The target is an excisionase family protein from Aeromonas.

Target sequence: MHQKVVVMERPSWVLPRVLGEMFGYTEKAISEKRKKGQLIEGVHYKLAPDGKYVYHWRRYEDWLTGTKN

Starting antibody Fv, with its heavy chain (HC) and light chain (LC) each numbered sequentially: VH: QVQLVESGGGVVQPGRSLRLSCASSGFTFSSSNMHWVRQPPGKGLEWVAFITSYFGLQYYSDSVKGRFTISRDNSKNTVYLQMNSLRAEDTALYYCARHRVDFSGQRLYFYWGQGTLVTVSS VL: EIVLTQSPSSLSASVQDRVTITCRASQVINGELAWFQQKPGKAPKLLIYAADNLQSGVPSRFRGSGSGTDFTLTISSLQPEDFATYYCQQSQRVPRTFGGGTKVDIK

Predicted complex (target, then binder):
Amino acid sequence: MHQKVVVMERPSWVLPRVLGEMFGYTEKAISEKRKKGQLIEGVHYKLAPDGKYVYHWRRYEDWLTGTKN
Amino acid sequence: QVQLVESGGGVVQPGRSLRLSCASSGFTFSSSNMHWVRQPPGKGLEWVAFITSYFGLQYYSDSVKGRFTISRDNSKNTVYLQMNSLRAEDTALYYCARHRVDFSGQRLYFYWGQGTLVTVSS
Amino acid sequence: EIVLTQSPSSLSASVQDRVTITCRASQVINGELAWFQQKPGKAPKLLIYAADNLQSGVPSRFRGSGSGTDFTLTISSLQPEDFATYYCQQSQRVPRTFGGGTKVDIK
């Protein structure tokens, strides 16, 4: 029963809905953090070629907890 | 309907350990984020701990970090709080809470249990 | 951590009064501020999330407002069932924190 703990298929970059599910935020709440300059482009989020924002969930966690400022 | 039932509270001496359980029904437990929130008698609310549905990431208030451990067992629809090195200031009614986001309407929900009382006294 | 200061700590009001409760944060919050109602012997109940979003099933006399560091819960016409203690909570950062509470009593 090991492989799920070391799931190498876990995406680093996730859509706002997935990020919101992870941490308990609405998509609007996440977009407001981006719009208000709380998150850094290229670090916490980026604009994908299809025009949708994607978020790095581990770096977002670091921001949320203040552990890697 | 959502139900959350806390158990495992009681009277213990300082320095001892206690394990709280929160059994749940009426929702998809494996996709829910879960919290412990405590309220000392006659006082306000204090957030204690949070465990995510995705990856089971664990977060704690500074007052309990290093002493308490939140965990979940999705097969039993249960969240736990292992409380070690208990102190008098840990005396409180301990609530379990379910935190859910409904993305179809971009709405946020919180559901609470009734609480289980922990008393730490010599 | 983000400290939330609620004002007043208690108030007395009559049915039909307009009641205003404030919550001030020690740091800027991007609207990640919730309001909970708690009656004696009961678990808290979510009223407002994300500063100004009314939770499903909560009467429209409740209104949340504010931004930055200053947030307000307003009850436009107080009803007998609204006598309770109200708490704000921020979820902008971990650890989550609550305000000290505001007790609303009948005059």

All structures and outcomes here are computed predictions, and none has been tested experimentally.

If HC p.Phe103Thr + LC p.Glu32Tyr goes ahead, the template, for now the starting design, is predicted to remain the better binder. HC Phe103 in CDR-H3 rests against target Arg17, Gly20, Glu21 and Glu27, while LC Glu32 in CDR-L1 touches target Tyr25 and forms a salt bridge with Lys33. The mutant cannot be placed reliably. Losing the ring, the charge or both could be responsible.

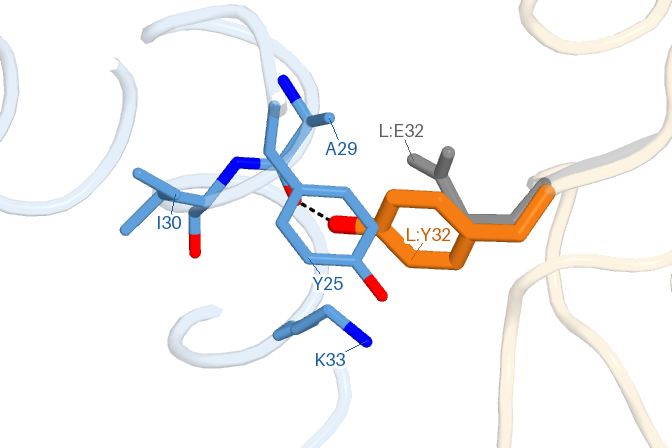
LC p.Glu32Tyr near target Tyr25 and Lys33, with the old side chain gray, the new one orange and target residues blue. Throughout, dashed lines are the polar contacts of just the one model drawn; only those that persist from model to model count as bonds in the text.

The HC p.His99Ser mutant is compared with the template, and its predicted binding is judged worse. In CDR-H3, His99 lies against target Gly24 and hydrogen-bonds to its backbone. No dependable pose emerges with serine, which is probably too short to reach that backbone.

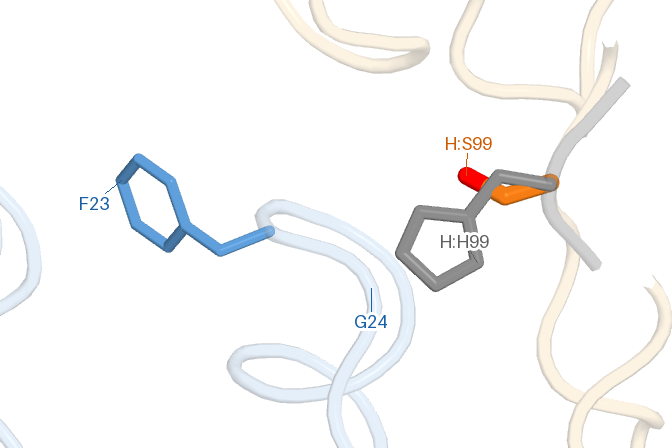
HC p.His99Ser beside target Phe23 and Gly24.

In the presence of HC p.Gln106Asp + LC p.Gln92His, modelled binding appears enhanced. In CDR-H3, Gln106 hydrogen-bonds to target Glu27, whereas Asp106 only grazes Thr26 in this model. In CDR-L3, His92 gives up glutamine's hydrogen bond to target Gln38, keeps the contact with Trp63 and adds one with Lys33. Nearby, LC Glu32 shifts from target Tyr25 to Ala29, and LC Asn30 leaves target Lys36 and Gln38. The flat histidine ring may suit this surface, but neither substitution is tested alone. Both enter the template.

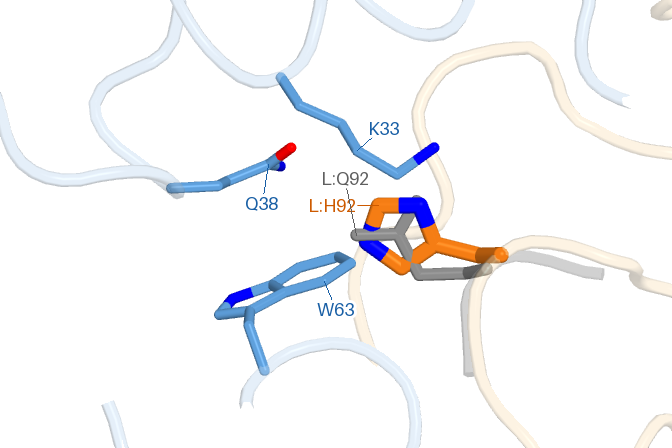
LC p.Gln92His among target Lys33, Gln38 and Trp63.

If LC p.Glu32Lys is made, the template is expected to be the better binder by far. Glu32 contacts target Ala29 and pairs with Lys33. The mutant has no trustworthy pose, but reversing the charge plausibly turns that attraction into repulsion between two lysines.

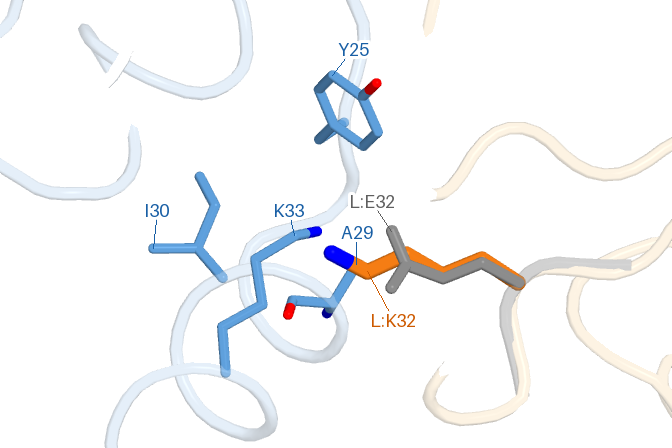
LC p.Glu32Lys laid onto the template's pose, near target Ala29 and Lys33.

Set against the template, the HC p.Phe55Glu mutant is judged much worse in predicted binding. Phe55 in CDR-H2 nestles against target Arg10, Met22 and Trp57, while glutamate merely brushes Arg10. LC His92 also loses target Lys33. Despite the nearby arginine, this patch seems to favor a broad nonpolar surface over a complementary charge.

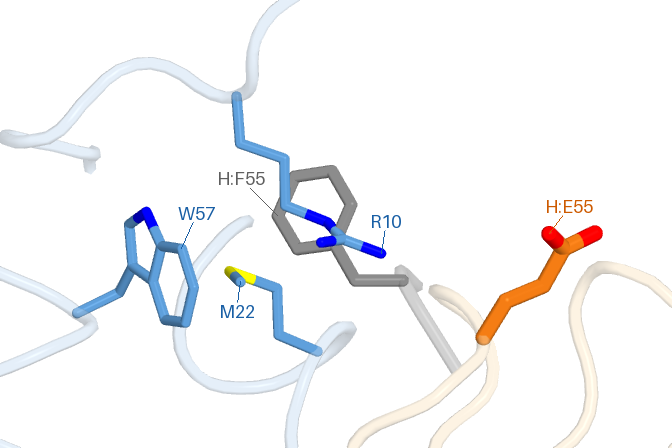
HC p.Phe55Glu with target Arg10, Met22 and Trp57.

With HC p.Asn33Phe + HC p.Phe55Trp present, computed binding appears stronger. Asn33 in CDR-H1 only skims the target from Glu21 to Gly24, whereas phenylalanine sits against Met22, Phe23 and Gly24. HC Trp55 retains target Arg10 and Met22 but not Trp57. Elsewhere, HC Phe103 gains target Gly20 and Glu21, while HC Tyr54 loses target Met22 and HC Gly105 loses a backbone hydrogen bond to target Glu27. Filling the space at HC 33 is a plausible source of the gain, though the pair alone cannot show it. Both substitutions are carried forward.

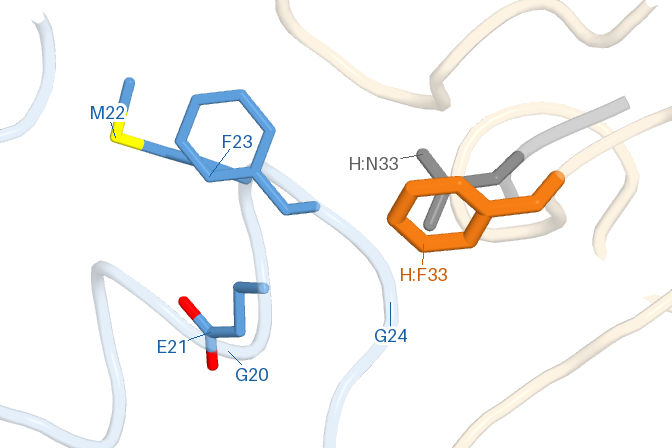
HC p.Asn33Phe along target Gly20 to Gly24.

If HC p.Tyr59Asn goes ahead, the template is predicted to bind far better than the mutant. Tyr59 in CDR-H2 hydrogen-bonds to target Glu61 and leans on both Glu61 and Thr65. Asparagine can also donate a hydrogen bond, but probably lacks the reach and surface to span this helix. The mutant's placement is uncertain.

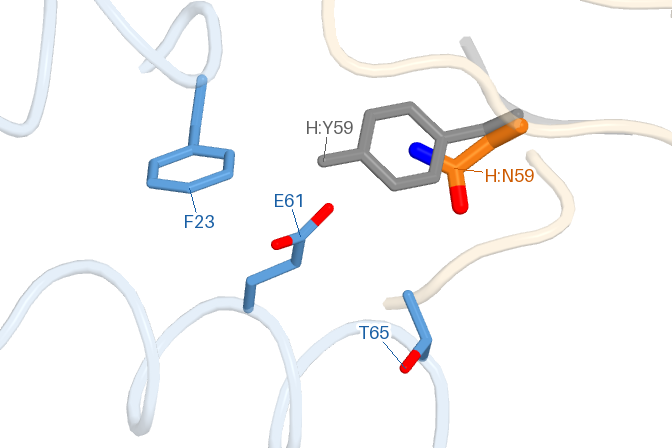
HC p.Tyr59Asn near target Phe23, Glu61 and Thr65.

The HC p.Leu57Val mutant is weighed against the template, and its modelled binding is judged weaker. Leu57 in CDR-H2 reaches target Phe23, whereas valine has only a glancing contact with target Glu61. Both side chains are hydrophobic, so leucine's extra length seems to matter.

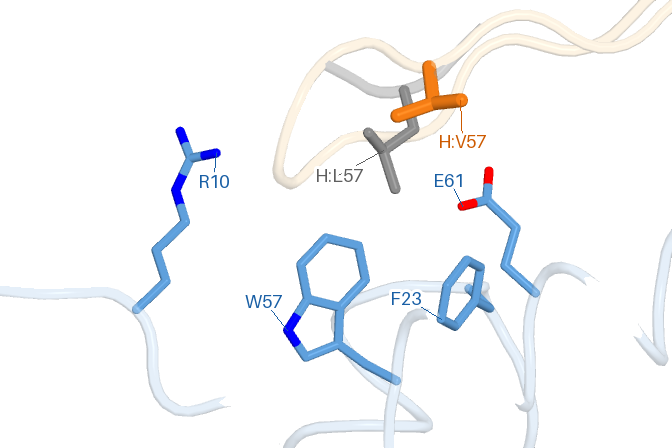
HC p.Leu57Val with target Phe23, Trp57 and Glu61.

In the presence of HC p.Trp55Phe, predicted binding appears essentially unaffected. The smaller ring keeps target Met22 and lets go of Arg10. Because this reversion leaves HC Phe33 in place, it points to that residue as the main source of the earlier paired gain. The template keeps Trp55.

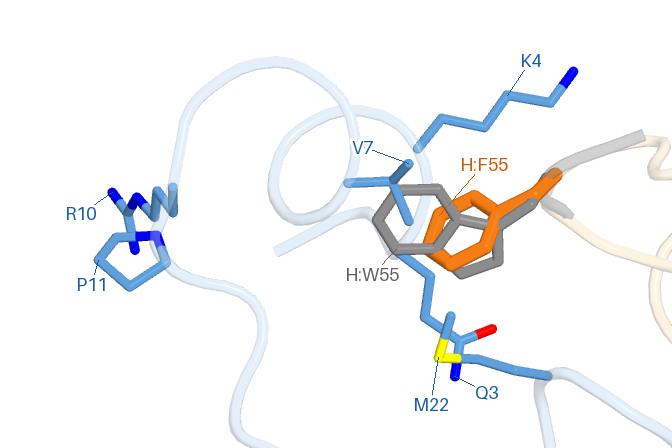
HC p.Trp55Phe near target Arg10, Pro11 and Met22.

Should HC p.Val101Thr + HC p.Phe103Tyr be introduced, the template is expected to remain much the stronger binder. In CDR-H3, Val101 covers target Gly24, Tyr25 and Thr26, and Phe103 meets target Arg17, Gly20, Glu21 and Tyr25. Each substitution introduces a hydroxyl, which can be costly to bury without a partner. With two changes and no reliable pose, that explanation is tentative.

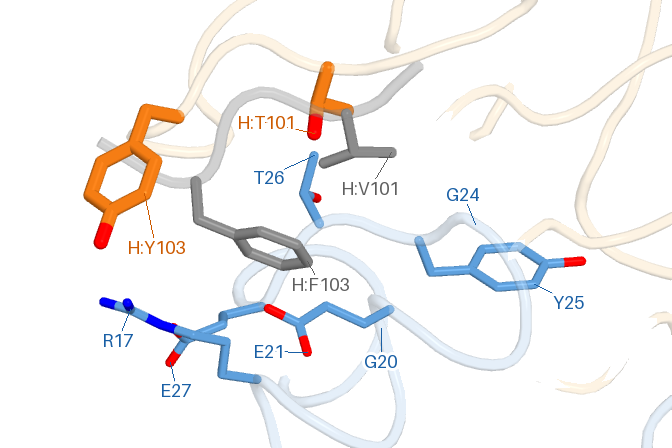
HC p.Val101Thr + HC p.Phe103Tyr laid onto the template's pose, near target Arg17, Glu21, Gly24 and Tyr25.

Compared with the template, the HC p.Thr52Ser mutant is judged better in computed binding. Either residue at this CDR-H2 position scarcely reaches target Met22, so direct contact does not explain the gain. Around it, HC Phe33 trades target Met22 for Glu21, HC Leu57 picks up target Met22, and HC Tyr59 adds target Phe23. Removing a methyl group may let these neighbors settle more closely. Ser52 joins the template.

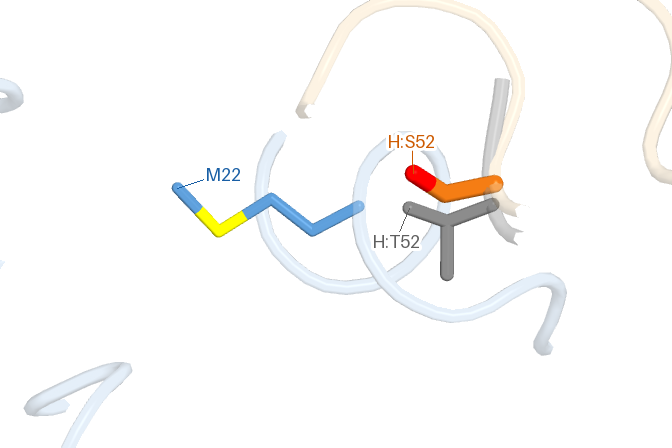
HC p.Thr52Ser beside target Met22.

With HC p.Trp55Ile + LC p.Asn30Asp in place, modelled binding appears greatly diminished. HC Trp55 now contacts target Arg10, Val18 and Met22, with a backbone hydrogen bond to Arg10, and isoleucine keeps only Met22. In CDR-L1, Asp30 exchanges asparagine's hydrogen bond to target Gln38 for contact with Lys36. LC His92 moves from target Lys33 to Gln38, and HC Leu57 loses target Met22. The missing aromatic ring may matter, but the two effects cannot be separated.

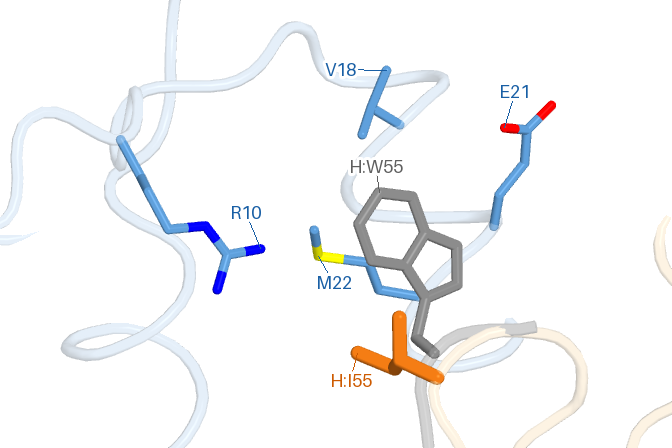
HC p.Trp55Ile among target Arg10, Val18 and Met22.

If HC p.Ser52Tyr + LC p.Arg93Pro goes ahead, the template is predicted to stay the better binder by a wide margin. HC Ser52 lightly touches target Met22, and LC Arg93 in CDR-L3 rests on target Trp63. No convincing complex is obtained for the mutant. Tyrosine may crowd a position where a small residue does well, and proline may distort CDR-L3.

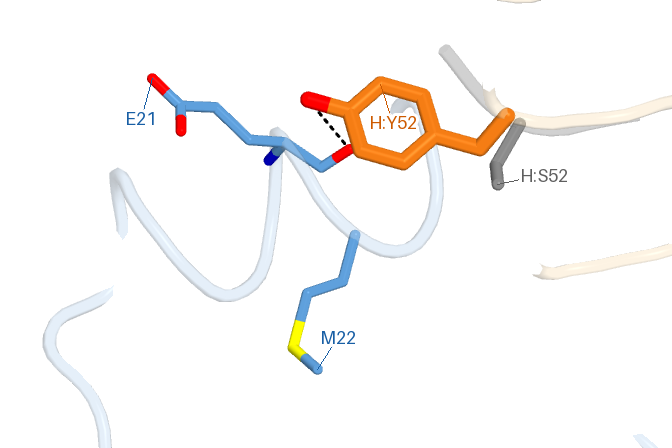
HC p.Ser52Tyr near target Glu21 and Met22.

The HC p.Phe33Trp mutant is assessed against the template, and its predicted binding is judged worse. Tryptophan keeps target Glu21 and Gly24 and adds a hydrogen bond to the Glu21 backbone, but loses Phe23. HC Asp106 also loses a hydrogen bond that it makes to the backbone of target Glu27 in the current template. The new bond apparently does not repay the disturbed fit.

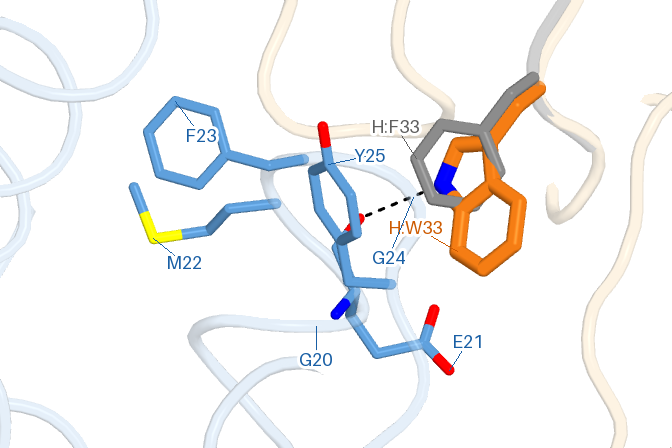
HC p.Phe33Trp along target Gly20 to Tyr25.

In the presence of LC p.Asn30Phe + LC p.Glu32Asp, computed binding appears sharply reduced. Phe30 lies against target Lys36 and Gln38 but cannot make asparagine's hydrogen bond. The shorter Asp32 preserves the salt bridge to target Lys33 but no longer reaches Ala29. Among other shifts, HC Tyr59, HC Leu108 and LC His92 lose target Phe23, Thr26 and Lys33, respectively. Either substitution could be responsible, and keeping the charge pair is not enough here.

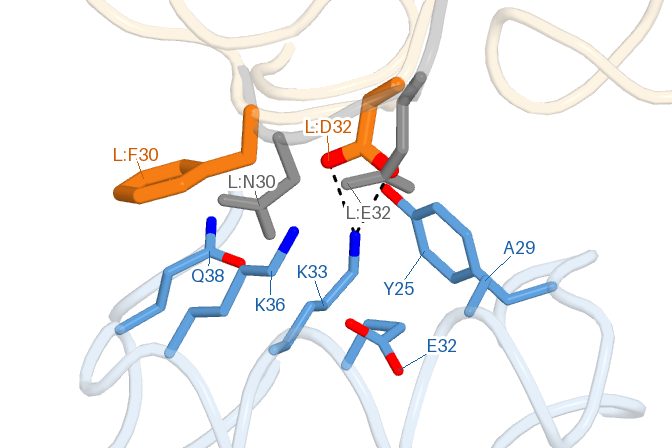
LC p.Asn30Phe + LC p.Glu32Asp with target Ala29, Lys33, Lys36 and Gln38.

The best design overall carries HC p.Asn33Phe + HC p.Thr52Ser + HC p.Phe55Trp + HC p.Gln106Asp + LC p.Gln92His. It is predicted to bind far better than the starting design, and its interface is modelled with confidence.

Final sequence: VH: QVQLVESGGGVVQPGRSLRLSCASSGFTFSSSFMHWVRQPPGKGLEWVAFISSYWGLQYYSDSVKGRFTISRDNSKNTVYLQMNSLRAEDTALYYCARHRVDFSGDRLYFYWGQGTLVTVSS VL: EIVLTQSPSSLSASVQDRVTITCRASQVINGELAWFQQKPGKAPKLLIYAADNLQSGVPSRFRGSGSGTDFTLTISSLQPEDFATYYCQQSHRVPRTFGGGTKVDIK

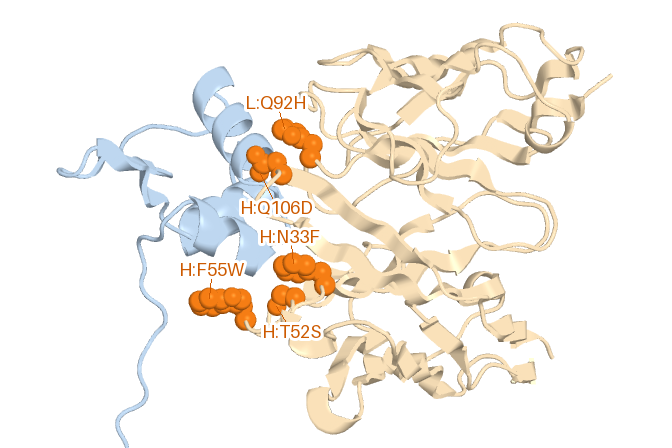
The whole final complex, with the target pale blue, the binder pale orange and side chains that differ from the start as orange spheres.

Against this target, the predictions favor well-fitted nonpolar side chains around target Glu21 to Gly24. That means phenylalanine at HC 33, either tryptophan or phenylalanine at HC 55, and leucine at HC 57, with a small serine nearby at HC 52. They also favor polar groups with enough reach: HC Tyr59 for target Glu61, HC His99 for the backbone of target Gly24, and LC Glu32 for target Lys33.

Support for the other tested positions comes only from paired substitutions. It favors nonpolar HC Val101 and Phe103, HC Asp106 by the backbone of target Glu27 and Lys28, LC Asn30 at target Gln38, and LC His92 and Arg93 on target Trp63. The backbones of LC Ser91 and Val94, which are never varied, hydrogen-bond to target Tyr25 and Leu64, respectively.

The predictions disfavor a positive charge at LC 32, a negative one at HC 55, shorter side chains at HC 57, 59 and 99, and a ring larger than phenylalanine at HC 33.